# A minibinder against a chytrid glutaredoxin domain

A leucine on a β-strand of the target offers something unusual for a greasy residue: its backbone, free to hydrogen-bond with a partner. The target is a glutaredoxin domain-containing protein from Chytridiomycota incertae sedis, and the binder is a helical minibinder of 83 residues.

Target sequence: MASAEVQKIVKDLINSNKVVVFSKSYCPYCKATKQLLTSLKIQFALLELDQVSNGSSIQDYIEELTGQRTVPNTFINGKSIGGNDKLQALNSSGQLTKLLQD

Starting binder: SKEERVEARFQLRAVRAPARLGVTGVNVSALFRILAKALKTKMPVGEFRRALQKLLPGKPRAVNAIVRAYKRSLREVAEIERQ

That leucine is target L46, and binder V26, V28 and S29 begin with backbone hydrogen bonds to it. Binder helix 1 lies against the target helix bearing E5, K8, I9, D12 and L13, while binder helix 2 reaches target L47, E48, Q51 and V52.

All structures and binding effects described here are computed, not measured. Each variant is built on the template, meaning the best design so far, and compared with it.

## The contact faces of helices 1 and 2

F32Y+R33I is predicted to destabilize the complex. In the template, binder F32 rests against target I9, L47 and V52, and binder R33 lies along target Q51 and hydrogen-bonds to it. The variant has no reliable docked position. Tyrosine brings a hydroxyl to a hydrophobic patch, and isoleucine is shorter than arginine and has no polar tip, so either mutation could be responsible.

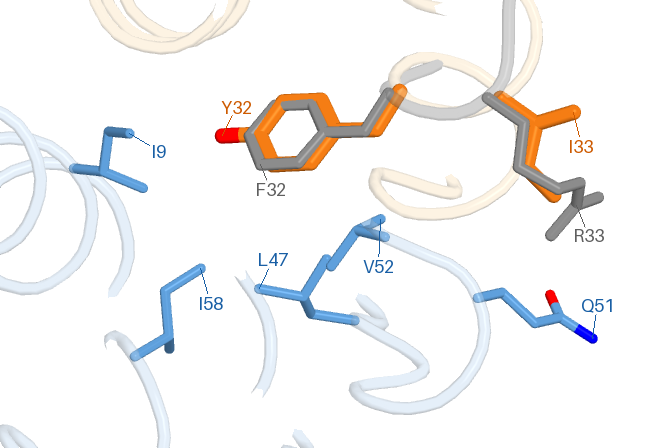
F32Y+R33I near target I9, L47, Q51 and V52, with old side chains in gray, new ones in orange and target residues in blue. In every panel, a dashed line is a polar contact in that particular model; the discussion ignores those that don't recur across predictions.

For Q11V, the prediction is a strongly destabilized complex. Binder Q11, on helix 1, hydrogen-bonds to N54 in a target loop, and with valine the binding mode becomes uncertain. Valine cannot make that bond, and its branched side chain is less suited to a helix. This single mutation suggests that the position needs reach and polarity.

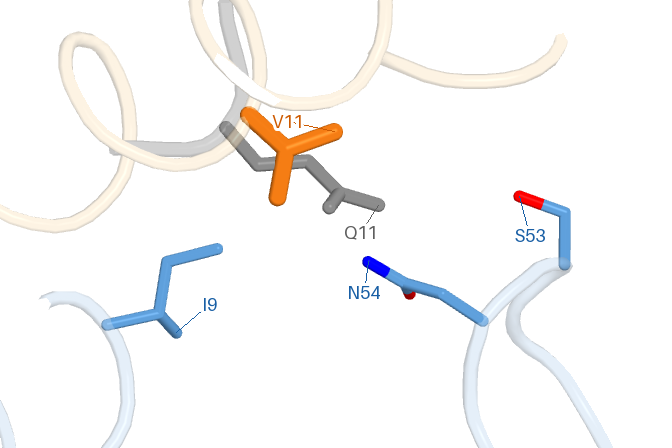
Q11V laid onto the earlier design's pose, beside target I9, S53 and N54.

V28I leaves predicted stability about the same. Binder V28, on helix 2, nestles against target L13 and L47 while its backbone bonds to L46. Isoleucine keeps all of this and adds side-chain contact with L46, and binder Q11 now touches target I9. There seems to be room for an extra carbon but no clear reward, so valine stays.

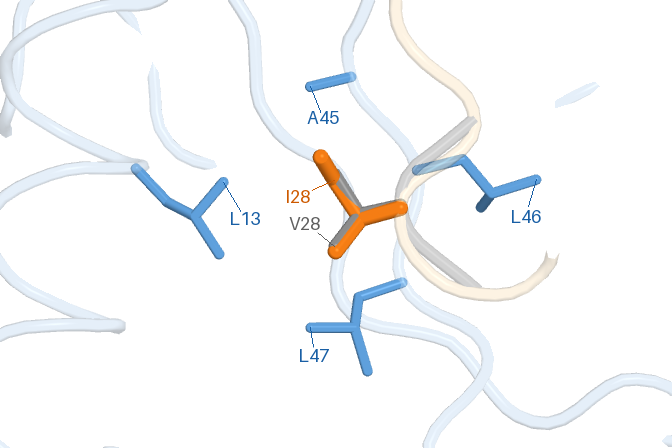
V28I among target L13, A45, L46 and L47.

R9K is predicted to be neutral. Arginine and lysine at this helix 1 position both lean against target E5. Each offers a long, positively charged side chain near the glutamate, which probably makes them interchangeable here. The template keeps R9.

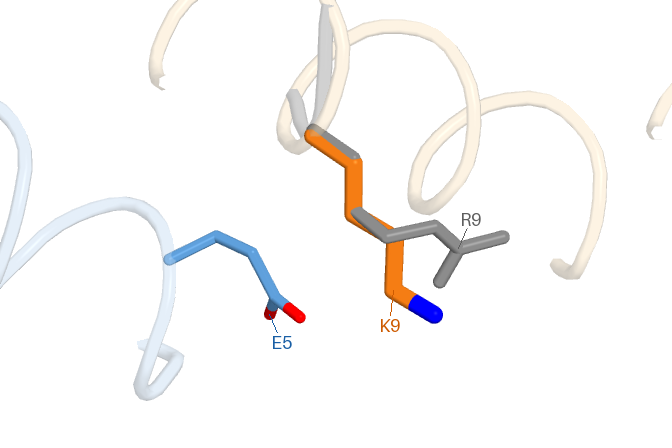
R9K next to target E5.

With L12F+F32L, the complex is predicted to be much less stable. Binder L12 sits against target K8 and I9, and binder F32 meets I9 from helix 2, along with L47 and V52. The variant cannot be placed with confidence. Both positions remain hydrophobic, so shape is the likely issue: a ring may crowd position 12, leucine may underfill position 32, or both.

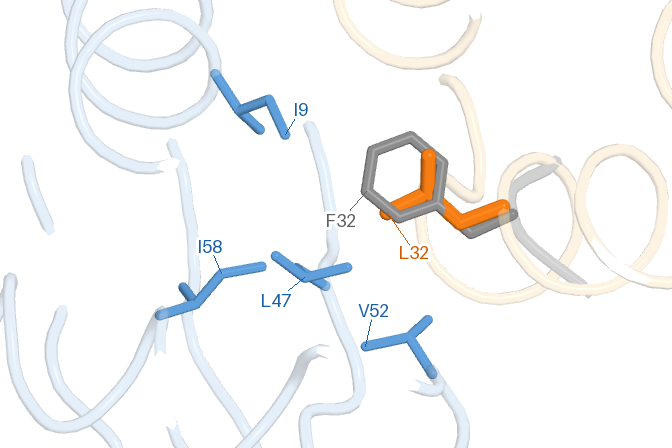
The F32L mutation of this pair, with target I9, L47, V52 and I58.

R33K makes no appreciable difference to predicted stability. Lysine still lies against target Q51 but lacks the hydrogen bond that binder R33 makes to it. That bond therefore looks dispensable, at least while a long side chain maintains the contact. The mutation is not carried forward.

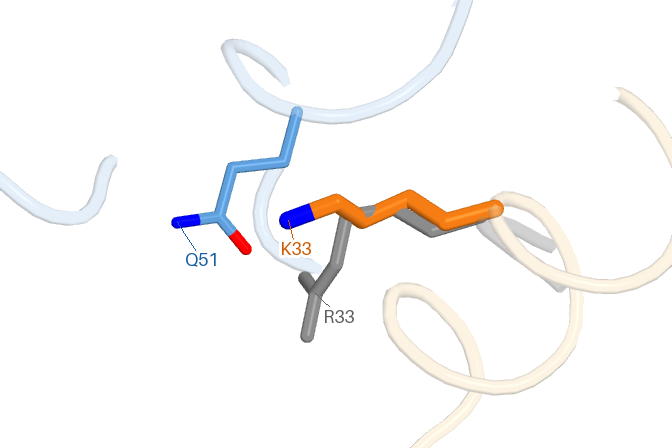
R33K alongside target Q51.

The pair L12I+N27S is expected to destabilize the complex. In the template, binder L12 contacts target K8 and I9, while N27, in the binder loop before helix 2, only grazes L46. No dependable pose emerges for the variant. Isoleucine redistributes the bulk at position 12, and serine could alter a loop that pairs with the target strand, but their effects cannot be separated.

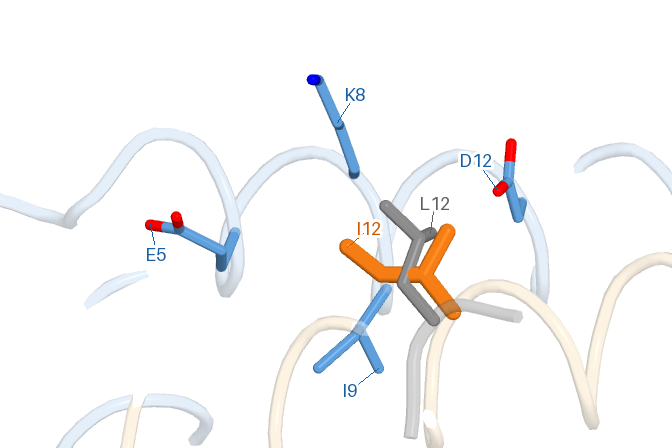
The L12I mutation facing target E5, K8, I9 and D12.

L12V+A65E is predicted to stabilize the complex greatly. Binder V12 keeps the leucine's contacts with target K8 and I9 and also meets E5. Position 65, on binder helix 4, has no lasting contact with the target as either alanine or glutamate. Elsewhere, binder S29 loses its backbone bond to L46 and F32 loses touch with L47. A smaller side chain may let helix 1 settle differently, though E65 could contribute through the binder's fold or charge. Both mutations enter the template.

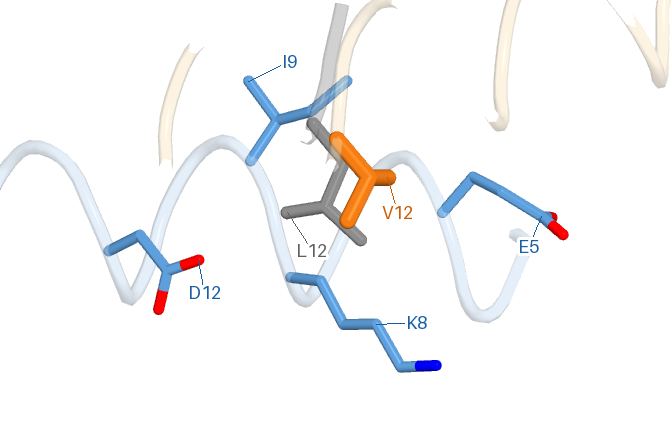
The L12V mutation against target E5, K8, I9 and D12.

A large predicted destabilization follows from Q11M+V26I. Binder Q11 in this template touches target I9 and hydrogen-bonds to N54, whereas methionine only brushes I9, S53 and N54. Binder I26 preserves the backbone bond to L46, and R16 loses its close packing with target D12. Methionine has glutamine's reach without its amide, so the result agrees with Q11V in pointing to the N54 bond. A cost from V26I cannot be excluded.

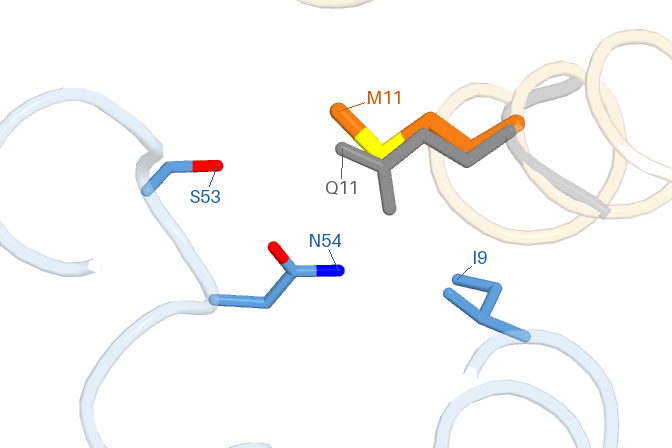
The Q11M mutation near target I9, S53 and N54.

R16N+F32Y is also predicted to destabilize the complex severely. Binder R16, on helix 1, lies against target D12 and forms a salt bridge with it, though close to the like charge of K8. Binder F32 covers target I9 and V52. The variant's position on the target is unresolved. Asparagine removes the charge and is a poor helix former, while tyrosine again brings a hydroxyl to a nonpolar patch. F32Y is now common to two destabilized variants, which makes it a suspect without isolating it.

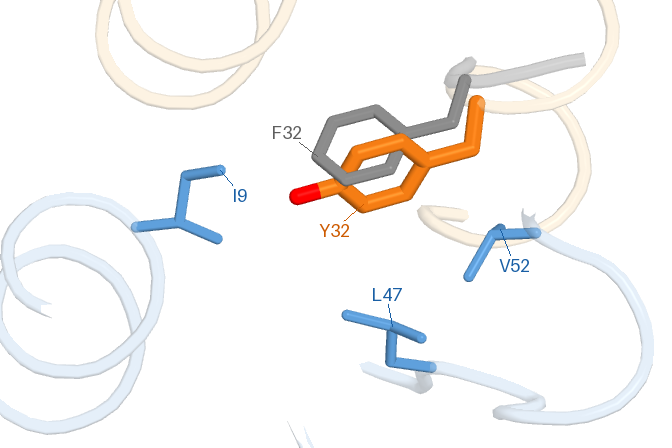
The F32Y mutation laid onto the earlier design's pose, with target I9, L47 and V52.

## Behind and beside the contact face

L55F is predicted to make the complex far more stable. Position 55 lies on binder helix 3, and neither leucine nor phenylalanine there makes sustained contact with the target, so the contacts do not explain the gain. The larger ring may fill out the binder's own packing and steady the helices that face the target. F55 joins the template.

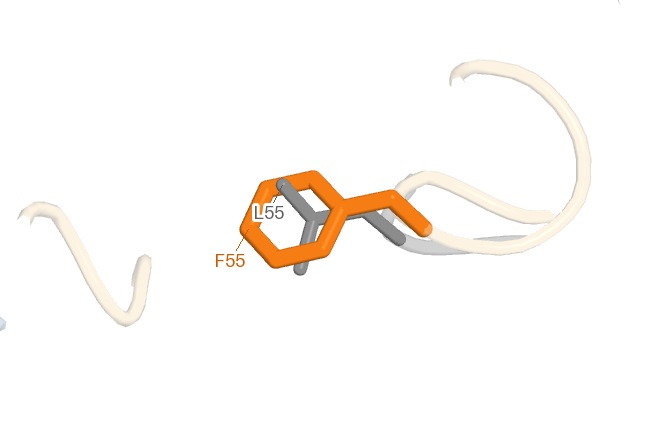
L55F, with no target residue close enough to be drawn.

Predicted stability is essentially unchanged by A30R. Although position 30 is on binder helix 2, between residues that meet the target, neither alanine nor arginine engages it consistently. The added length and charge appear to find no partner, and A30 remains.

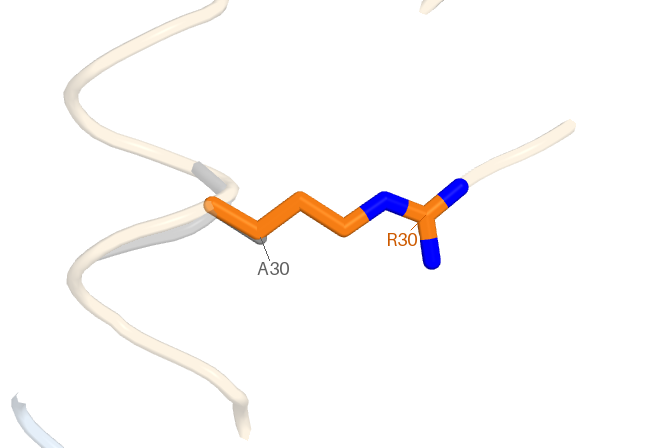
A30R, with no target residue in drawing range.

E47R+L56F has little predicted effect on the complex. Binder position 47 is on helix 3 and position 56 is in the following loop, and neither has a persistent target contact before or after. The charge reversal and the added ring are tolerated together but not kept. An aromatic residue in this region is evidently no general recipe for a gain.

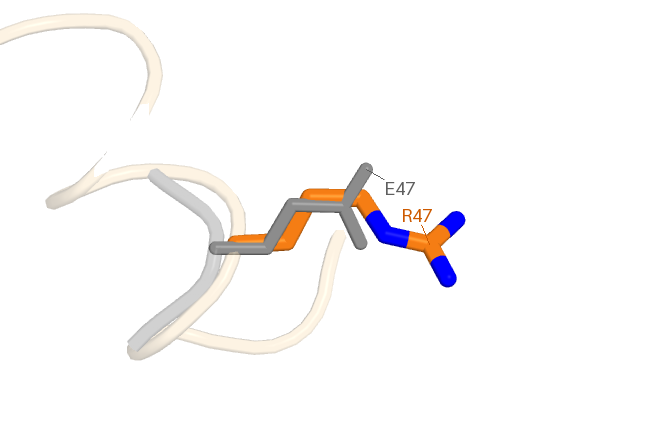
The E47R mutation, with no target residue near enough to show.

## Helix 1 and the target's first helix

The reversion V12L is predicted to destabilize the complex. Binder L12 retains contact with target K8 and I9 but not with E5. Binder R9 gains a salt bridge to E5, while the backbone of binder G25 loses a hydrogen bond to target N17. That distant change suggests that the larger side chain shifts how the binder sits. This variant isolates position 12 and favors valine in the current template, so V12 stays.

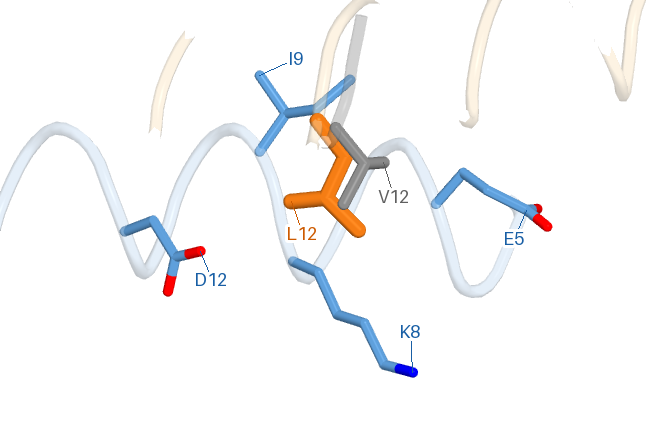
V12L beside target E5, K8, I9 and D12.

V12L+S73A likewise lowers the predicted stability of the complex. Binder position 73, on helix 4, has no regular contact with the target as serine or alanine. The interface changes just as with V12L alone: position 12 leaves E5, the R9 salt bridge forms, and the bond from G25 to N17 disappears. Leucine probably accounts for the loss, with no evident rescue from the helix-friendly alanine.

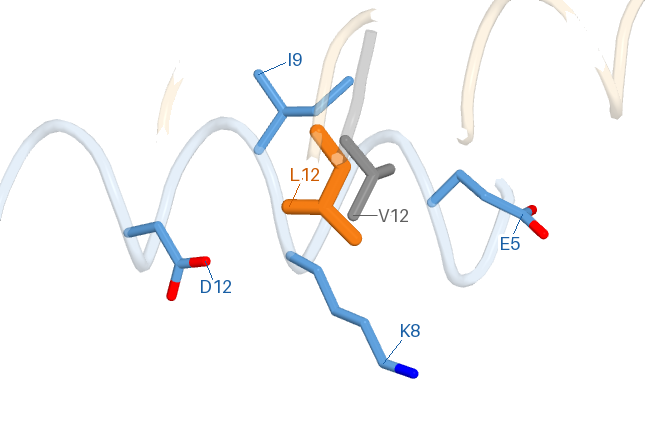
The V12L mutation of V12L+S73A, with target E5, K8, I9 and D12.

Destabilization is also the prediction for V12L+G46S. Binder position 46, on helix 3, makes no steady target contact in either form. Leucine again gives up target E5 and binder G25 again loses N17, this time without the new R9 salt bridge. The loss thus recurs with or without that bridge, and it tracks the leucine and the missing contacts.

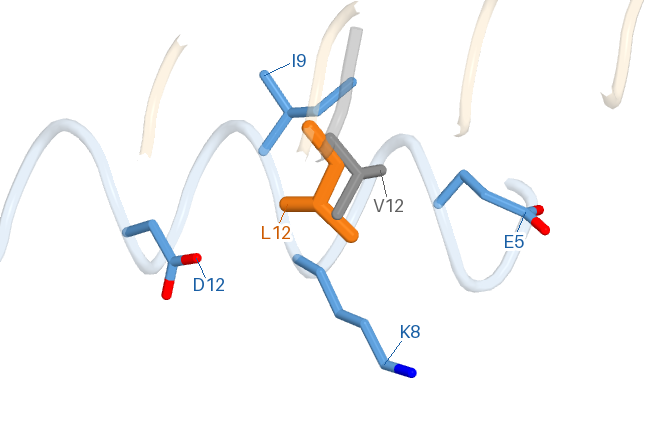
The V12L mutation of V12L+G46S, with target E5, K8, I9 and D12.

P18L is predicted to stabilize the complex. Neither residue at this helix 1 position holds a contact with the target, but the interface adjusts around it. Binder E7 regains a hydrogen bond to target S53, and binder T24 comes to rest against N17, while R16 loses packing with D12 and V28 loses packing with L46. Proline lacks the backbone NH that a regular helix needs, so leucine may improve the helix and the placement of the loop after it. L18 is carried forward.

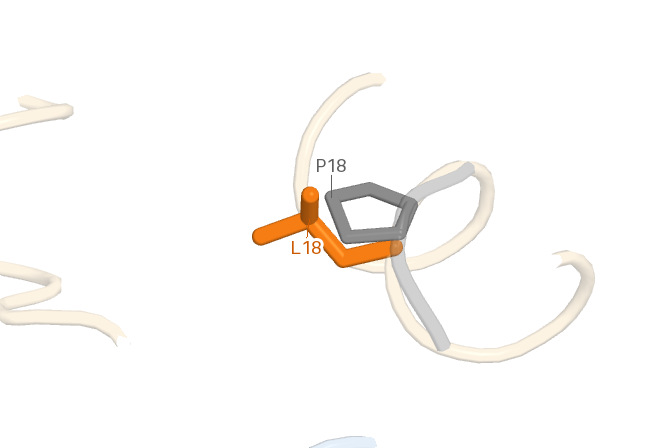
P18L, with no target residue close enough to appear.

With R16L, the complex is predicted to be about as stable as before. The salt bridge from binder R16 to target D12 is gone, and leucine only skims K8 and D12. The bridge appears unnecessary in this template, perhaps because exposed charge pairs gain little over contact with water. This also cautions against blaming the R16N+F32Y result on lost charge alone. The template retains R16.

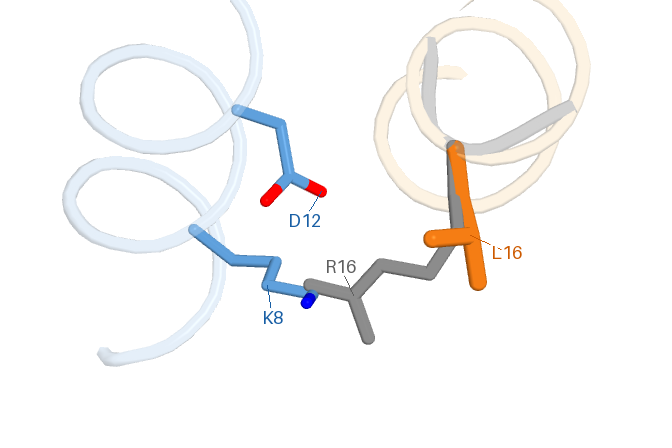
R16L near target K8 and D12.

V12L, now on the template carrying L18, is predicted to leave stability roughly level. Leucine still contacts target K8 and I9 without E5, and binder R9 moves against E5. This time the bond from binder G25 to target N17 is not lost. L18 may help the loop hold its place, which would make valine's advantage depend on the rest of the binder. V12 is kept.

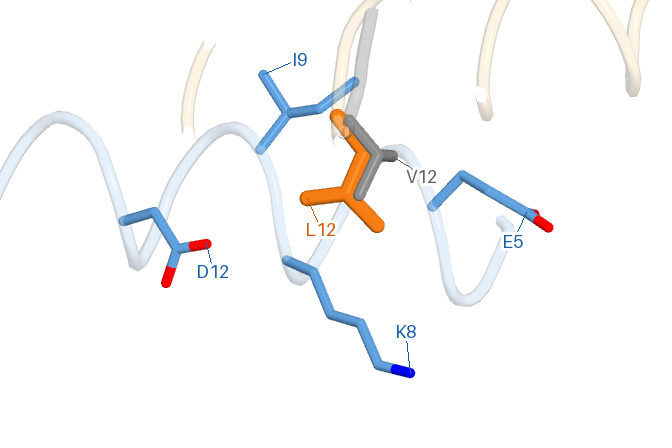
V12L in the binder carrying L18, facing target E5, K8, I9 and D12.

## The assembled interface

The best design carries L12V+P18L+L55F+A65E. Its complex is predicted to be far more stable than the starting one, and its interface is modelled with confidence.

Final binder: SKEERVEARFQVRAVRALARLGVTGVNVSALFRILAKALKTKMPVGEFRRALQKFLPGKPRAVNEIVRAYKRSLREVAEIERQ

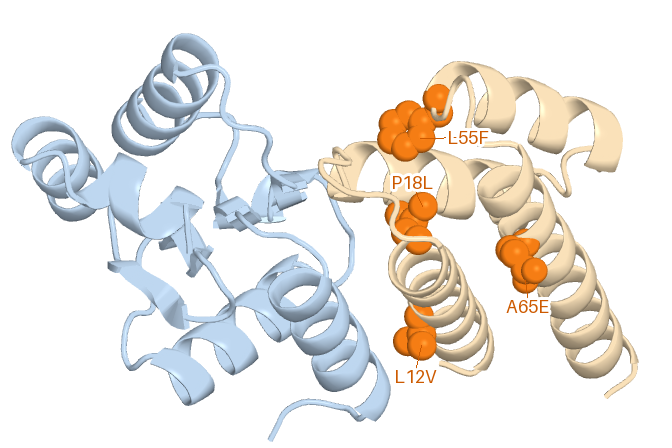
The whole final complex, with the target in pale blue, the binder in pale orange and side chains that differ from the start as orange spheres.

The predictions favor a binder that pairs with the backbone of target L46, here through V26 and V28, and covers the hydrophobic surface beside it. Valine or isoleucine at binder position 28 suits target L13 and L47, with V15 also meeting L13. Phenylalanine at 32 covers I9 and V52. Every variant replacing it is predicted to be less stable, though each has a second mutation. At position 12, compact valine fits E5, K8 and I9 and matches or beats leucine, while isoleucine and phenylalanine appear only in destabilized pairs.

Among polar contacts, the clearest predicted preference is for glutamine at binder position 11, bonding to target N54, and nonpolar replacements there are best avoided. Binder E7, T24, G25 and S29 add hydrogen bonds to target S53, Q43, N17 and the E48 backbone, respectively, though none is tested by mutation. The arginines look more forgiving, with lysine tolerated at 9 and 33 and leucine at 16.

Away from direct contact, the predictions favor phenylalanine at binder position 55 and leucine over proline at 18. Against this target, residues that may support the binder's shape deserve as much attention as those that touch.